The starting design was a 64-residue minibinder whose three helices lay against a largely helical surface of the flagellar export chaperone FliS from Fibrobacter sp.

Target sequence: MDSVAKIYEQTRIRTSSNPRIIYLLHNKCVQLVQLARSADNNQKKELLVRAQNILAELEHALVIDDELSQGLFYIYDYCYSQLETEDSSGIELTIPLMSLLRDTFSQLLQEPH

Starting design: MKSRKEKVLEKFEEKLLEILGKNKSPAAKELAGFFEPVFDKILKGSPEDEAEIFLRRLLSAYRR

Here is the predicted structure of the unmutated complex.
């Protein structure tokens, strides 16, 4: 894939469907944490770091200007901290929180009109 | 009768507080306490109007 086509693809995604991009980030985060649940120690760390990078991307994507956006930031930051411990408790907390957000965006993207 | 948007909002509220309530950490308790008055504000208004406002704010919380 040449670099021009990749640049156009990235630009199109960022400008055409913000809610879809946010959904995909949540879903990828859930997938990575789910894989980490059963991975060996080296693979687990790599998968959790990738999930943390997505949480950081979501934090940086937020426009914090009200209680809801502040609460979303707190959720992402909490999950980030929980994954850093690599403990099963953090993994089992992060999966339902991020799945809830993913599913809420999924329902909103499927709304007619 | 509840609209589709009201059902989405109620599910989000119920599940979020349930997930956070199962966790005993101080951070989860603070987060639940942060969200409770946000959801209480919704209950005081017209449920359909507040559901629309909540969903609009959720979709617009991120950079374009």
């Amino acid at each position: 894939m040449d670099s021009v086509a990749k640049i156009y693809e990235q630009t199109r995604i960022r400008t055409s469907s913000n809610p879809r991009i946010i959904y995909l980030l949540h879903n990828k985060c859930v997938q990575l944490v789910q894989l980490a649940r059963s991975a060996d120690n080296n693979q687990k760390k790599e998968l959790l770091v990738r999930a943390q990078n997505i949480l950081a991307e979501l934090e940086h994507a937020l426009v914090i200007d009200d209680e809801l956006s502040q609460g979303l930031f707190y959720i992402y930051d909490y999950c980030y901290s929980q994954l850093e411990t690599e403990d099963s408790s953090g993994i089992e907390l992060t999966i339902p929180l991020m799945s809830l957000l993913r599913d809420t965006f999924s329902q909103l993207l499927q709304e007619p009109h | 009768m509840k609209s589709r948007k009201e059902k989405v909002l109620e599910k989000f509220e119920e599940k979020l507080l349930e997930i956070l309530g199962k966790n005993k950490s101080p951070a989860a308790k603070e987060l639940a306490g942060f969200f409770e008055p946000v959801f209480d504000k919704i209950l005081k208004g017209s449920p359909e109007d507040e559901a629309e406002i909540f969903l609009r704010r959720l979709l617009s919380a991120y950079r374009r």

On binder helix 1, Phe12, Leu16 and Ile19 covered a hydrophobic strip around target Leu100. Helix 2 set Leu31, Phe34 and Phe35 against target Gly71, Tyr74 and Ile75, and helix 3 brought Leu58 and Leu59 to target Phe105. The binder's tail ran alongside target residues 60 to 63. All structures were computed rather than measured, and each change in binding reflected how a structure prediction model rated that variant's interface.

The first step, Asn23His, ranked about level with the starting design, which remained the parent sequence. In the loop after binder helix 1, asparagine had hydrogen-bonded to target Tyr78 and rested against Leu93, and histidine did both as well. Binder Leu16 and Leu20 lost their contacts with target Leu100 and Leu97, respectively, at no evident cost.

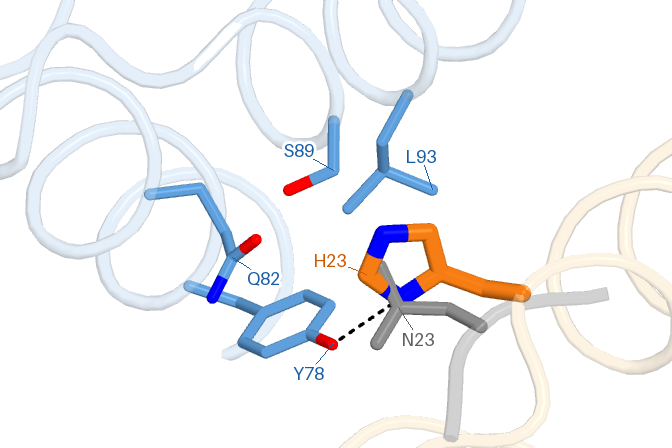
Asn23His near target Tyr78 and Leu93, with the old side chain in gray, the new one in orange and target residues in blue. Throughout, dashed lines are the polar contacts of just the one model drawn; some don't hold up in repeat predictions, and the text doesn't count them.

Phe54Thr, in helix 3, left predicted binding essentially unchanged and was not kept. The phenylalanine ring had leaned on target Leu68, which the smaller threonine only grazed, and binder Arg63 lost its hydrogen bond to target Asn18 and its packing against target Ala61. The ring itself therefore appeared dispensable.

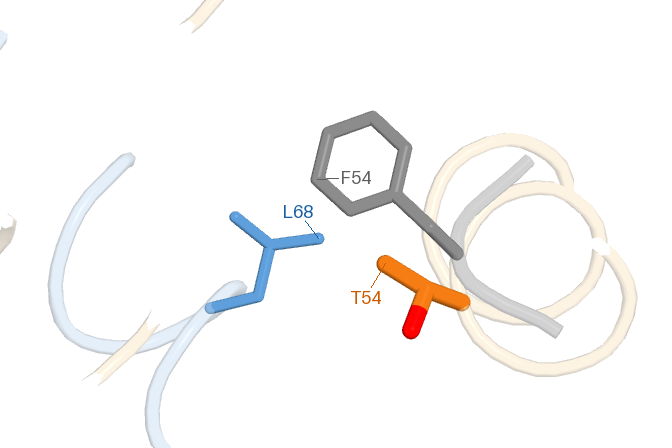
Phe54Thr beside target Leu68.

Ala61Gly, at the end of helix 3, was predicted to destabilize the complex. The main-chain hydrogen bond to target Val63 survived, but binder Tyr62 lost touch with target Leu72, while binder Arg4 gained a hydrogen bond to the backbone of target Gln107. Glycine lacks a methyl group and makes a chain more flexible, so it may have loosened the start of the tail.

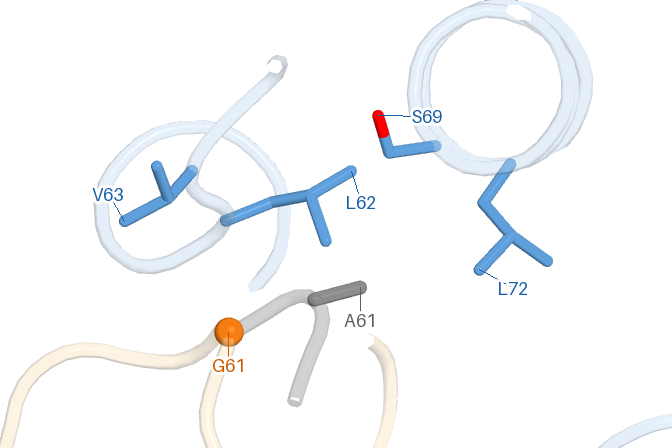
Ala61Gly with target Leu62, Val63, Ser69 and Leu72.

With Leu55Phe, expected affinity stayed about the same, and the parent sequence was retained. Either side chain reached from helix 3 to target Leu108, so the larger ring found no additional partner. The bond from binder Arg4 to target Gln107 appeared again without a clear benefit.

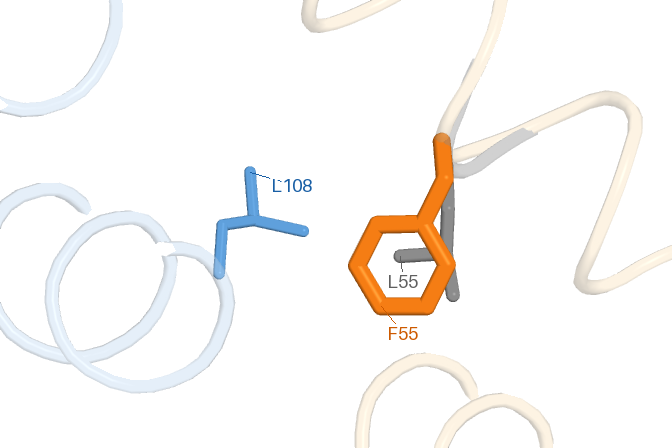
Leu55Phe next to target Leu108.

Phe54Leu was expected to be a far weaker binder. Whereas the parent sequence held Phe54 against target Leu68, this variant could not be placed on the target with confidence. Threonine had been tolerated here, so losing the ring was not a sufficient reason, and the contacts did not explain why the seemingly milder replacement cost so much.

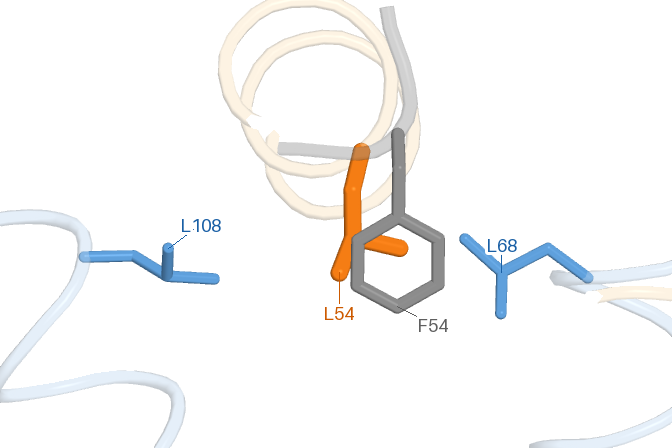
Phe54Leu with target Leu68 and Leu108.

Predicted binding was much weaker with Arg63Ile, in the tail. Arginine had made hydrogen bonds to target Asn18 and the backbones of target His60 and Ala61, while also lying against that alanine. Isoleucine kept no consistent contact with FliS. A branched, nonpolar side chain probably suited this stretch of exposed target backbone poorly.

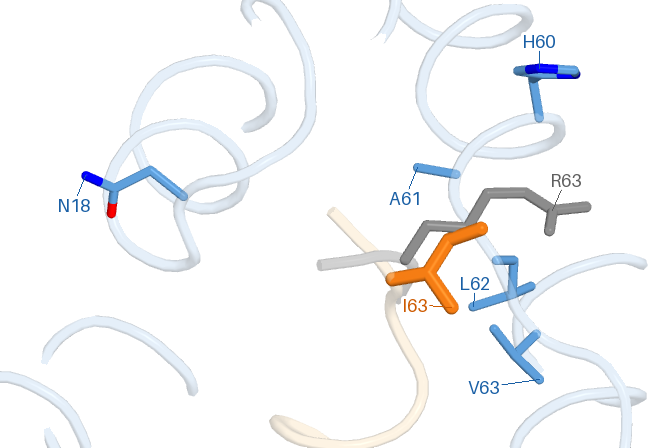
Arg63Ile near target Asn18, His60, Ala61 and Val63.

Val8Ile, in helix 1, was predicted to stabilize the complex and became part of the parent sequence. Valine had only skimmed target Thr104, Gln107 and Leu108, whereas isoleucine, one carbon larger, settled against Gln107 and Leu108. Binder Arg4 also bonded to the Gln107 backbone, and binder Tyr62 drew away from target Leu72. Both of those shifts had accompanied Ala61Gly too, so filling the gap at position 8 was the likelier source of the gain.

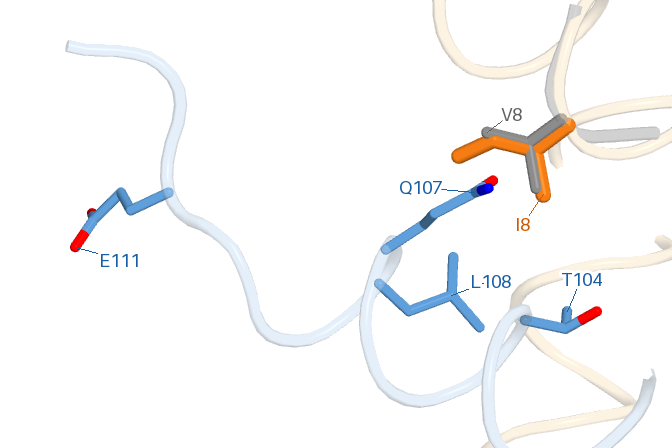
Val8Ile with target Thr104, Gln107 and Leu108.

Tyr62Phe ranked worse than the new parent sequence. In the binder's tail, tyrosine had nestled among target Ile22, Ala61, Leu62, Tyr76 and Phe105 and hydrogen-bonded to Tyr76. Phenylalanine kept those neighbours and added target Leu58, but it had no hydroxyl for the bond, and binder Leu59 slipped off target Pro19. This mostly hydrophobic pocket seemed to favor a ring with a polar tip.

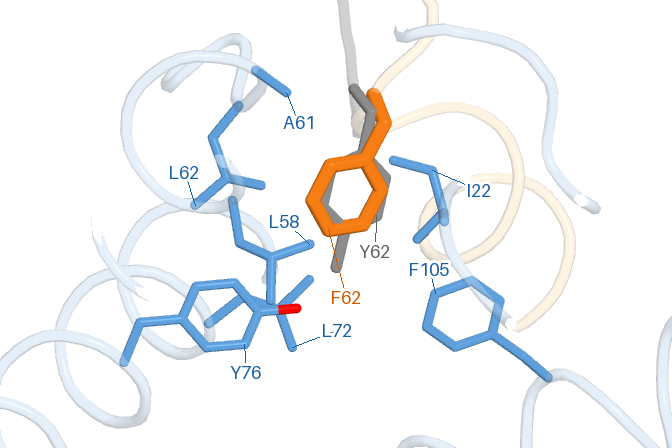
Tyr62Phe among target Ile22, Leu62, Tyr76 and Phe105.

Phe12Asn was expected to reduce affinity sharply. From helix 1, the phenylalanine had covered target Leu100, Leu101 and Thr104, and with asparagine there was no reliable arrangement of the complex. A short, polar amide presumably could not replace a broad nonpolar surface against the two leucines.

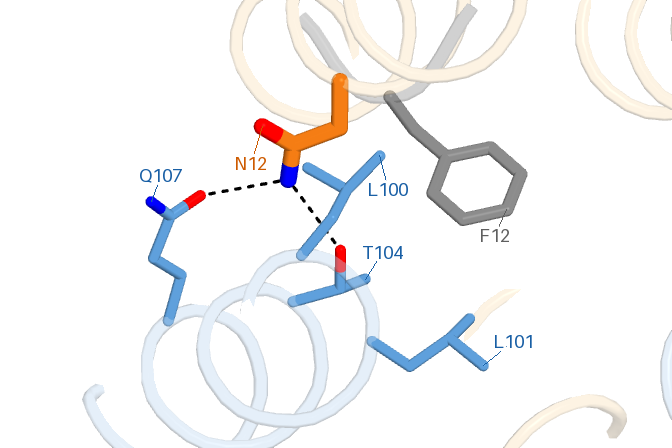
Phe12Asn facing target Leu100, Leu101 and Thr104.

The next step, Arg63Asn, ranked far worse. In the parent sequence, arginine hydrogen-bonded to the backbones of target His60 and Ala61 and lay against target Ala61 and Val63. Asparagine made only glancing contact with target Asn18, Ala61 and Val63. Polarity alone was evidently not enough, which suggested that side-chain reach mattered here.

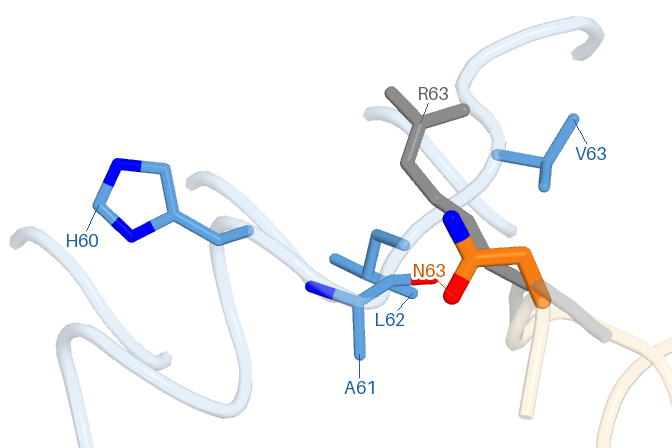
Arg63Asn alongside target His60, Ala61, Leu62 and Val63.

Leu59Glu, in helix 3, gave weaker predicted binding. Leucine had occupied a hydrophobic patch formed by target Pro19, Phe105 and Leu108, and glutamate left it to touch Leu109 instead. Burying a carboxylate without a polar partner is costly, which probably explained the move.

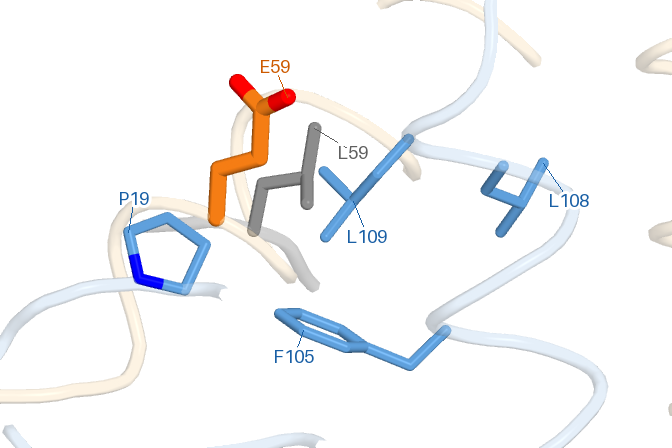
Leu59Glu with target Pro19, Phe105, Leu108 and Leu109.

Phe34His, in helix 2, was expected to enhance affinity, and the parent sequence became Val8Ile + Phe34His. Phenylalanine had spread over target Glu67, Gln70, Gly71 and Tyr74, while histidine kept only Tyr74. Further along the helix, however, binder Pro37 now met target Glu67 and binder Val38 met target Leu68. The smaller, more polar ring may have suited this partly polar surface and let the helix settle closer.

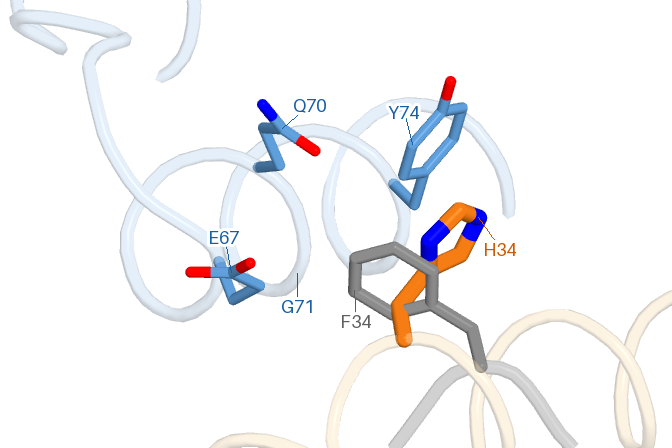
Phe34His near target Glu67, Gln70, Gly71 and Tyr74.

Ala27Lys made no appreciable difference to predicted binding and was not carried forward. Early in helix 2, lysine rested against target Tyr78 as alanine had, suggesting room for a long, charged side chain. Binder Arg57 stopped packing against target Asp66 and Leu68, with no apparent penalty.

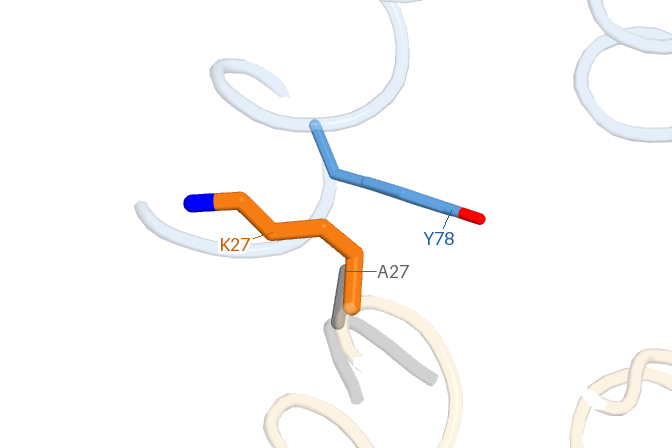
Ala27Lys beside target Tyr78.

Asn23His was then tried on the Val8Ile + Phe34His parent sequence, where it ranked worse. Both residues touched target Leu93, and binder Ser25 gained a hydrogen bond to target Tyr78. Farther away, binder Val38 and Arg57 lost packing against target Leu68 and Asp66, respectively, and binder Arg63 lost a bond to the backbone of target Leu62. Those distant losses may explain why a previously neutral replacement was unfavorable in this background.

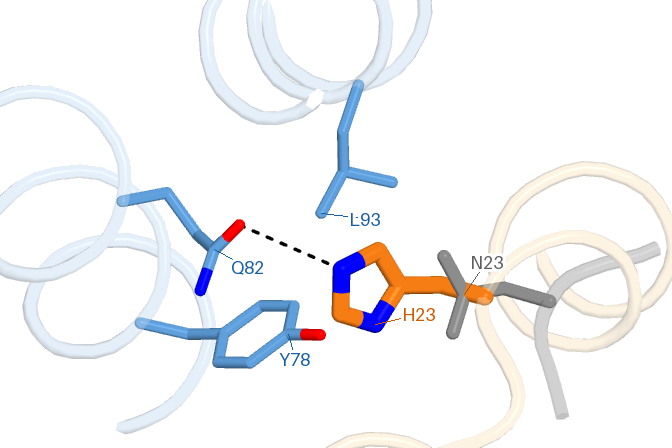
Asn23His with target Tyr78, Gln82 and Leu93.

Arg57Glu, in helix 3, was predicted to destabilize the complex. Arginine had formed salt bridges with target Asp65 and Asp66 and a hydrogen bond to the backbone of target Val63. Glutamate gave these up and put a negative charge near Asp66, making repulsion from the acidic loop a likely cause. Binder Pro37 and Val38 also lost packing, and new polar contacts elsewhere, including a salt bridge from binder Arg4 to target Glu111, did not make up the difference.

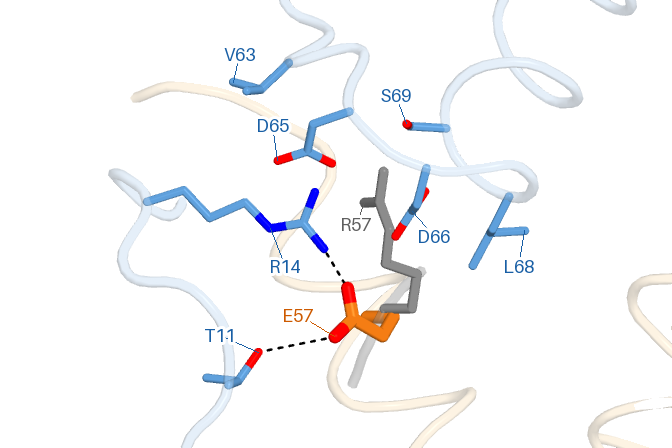
Arg57Glu near target Val63, Asp65, Asp66 and Leu68.

The Ala61Glu variant was expected to be a much weaker binder. Alanine had paired its backbone with that of target Val63, but with glutamate the binder's position on FliS became uncertain. The larger, charged side chain may have been crowded at this close approach, or repelled by target Asp65 and Asp66. Together with the glycine result, this pointed to a need for a small residue that still restrains the backbone.

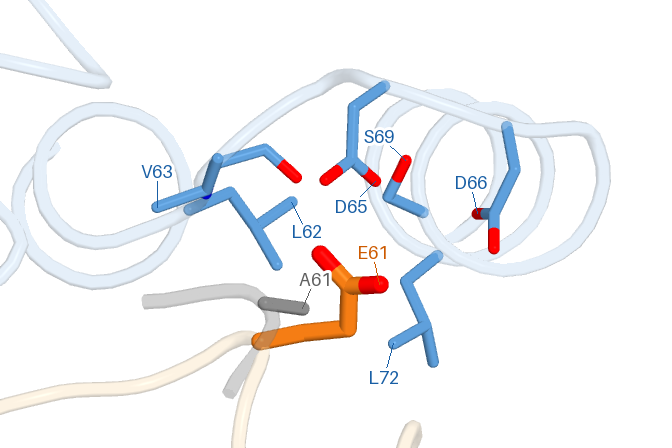
Ala61Glu with target Val63, Asp65, Asp66 and Leu72.

Arg63Trp was expected to reduce affinity. Tryptophan preserved the main-chain bond to target Ala61 and lay against target Asn18, Ile21, Ile22 and Ala61, but it lacked arginine's bonds to the backbones of target His60 and Leu62. Contacts along helix 2 also shifted, and binder Arg57 lost its salt bridge to target Asp65. The large ring's packing may have compensated in part, since the penalty was milder than for isoleucine or asparagine in earlier backgrounds.

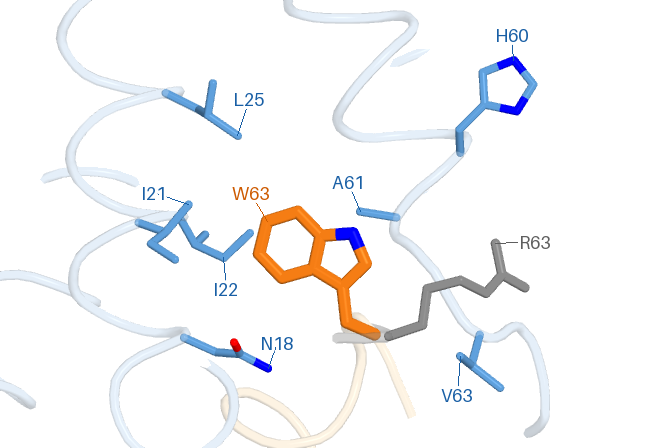
Arg63Trp among target Asn18, Ile21, Ile22, His60 and Ala61.

Leu31Ile ranked on a par with the parent sequence, which stayed as it was. Both isomers reached from helix 2 to target Tyr74, Ile75 and Tyr78, so this patch seemed to accept either branching pattern. Nearby gains, such as binder Glu30 meeting target Tyr74, brought no net advantage.

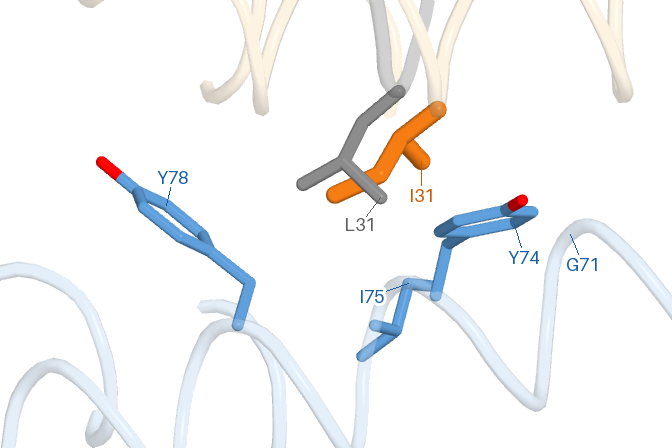
Leu31Ile facing target Tyr74, Ile75 and Tyr78.

With Leu16Gln, in helix 1, predicted binding was far weaker. Leucine had sat against target Leu100, which glutamine scarcely reached. Binder Pro37 also left target Glu67, and binder Arg63 lost its bond to target Leu62. A polar amide probably fitted the hydrophobic strip badly, and it may also have disturbed the packing of the binder's own helices.

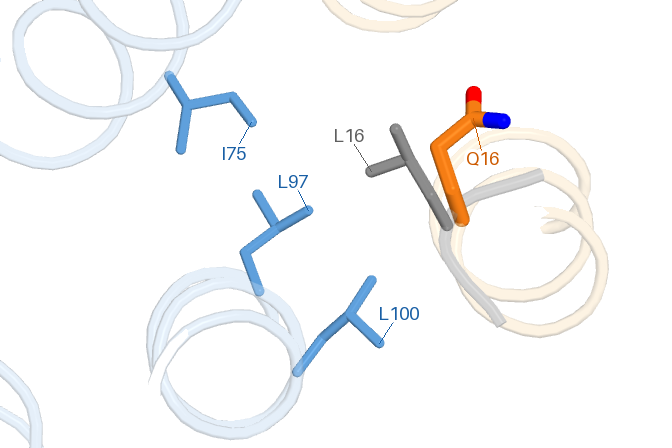
Leu16Gln with target Ile75, Leu97 and Leu100.

The best design overall was Val8Ile + Phe34His, which ranked far better than the starting design and had a confidently predicted interface.

Final design: MKSRKEKILEKFEEKLLEILGKNKSPAAKELAGHFEPVFDKILKGSPEDEAEIFLRRLLSAYRR

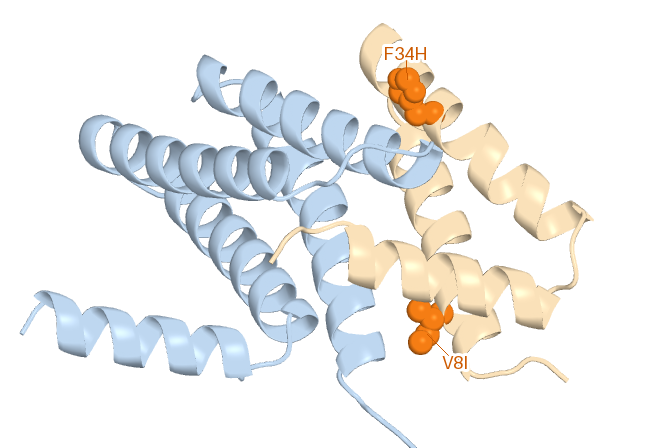
The whole final complex, with the target in pale blue, the binder in pale orange and the Val8Ile + Phe34His side chains as orange spheres.

The predictions favored a binder that covered the FliS helices with closely fitting hydrophobic side chains. On helix 1, that meant Phe12 and Leu16 over target Leu100, and isoleucine rather than valine at position 8 to reach target Gln107 and Leu108. On helix 3, it meant Leu59 against target Pro19, Phe105 and Leu108. Binder Ile19, Phe35 and Leu58 also lay in the interface but were never varied. At position 34, beside target Tyr74 and more polar neighbours, histidine was preferred to phenylalanine even though it touched less of the target itself.

Around the target loop from Leu62 to Asp66, the predictions favored specific chemistry from the binder: a positive Arg57 for the two aspartates, a small Ala61 where the backbones paired, Tyr62 with its hydroxyl for target Tyr76, and a long, hydrogen-bonding Arg63 for the exposed target backbone. Binder positions 27, 31 and 55 each accepted the one replacement tried, without gain. Position 23 depended on the background, and position 54 tolerated threonine but not leucine. The changes to avoid, by these predictions, were polar or charged side chains at 12, 16 and 59, negative charge at 57 or 61, glycine at 61, removal of the hydroxyl at 62, and loss of the arginine at 63.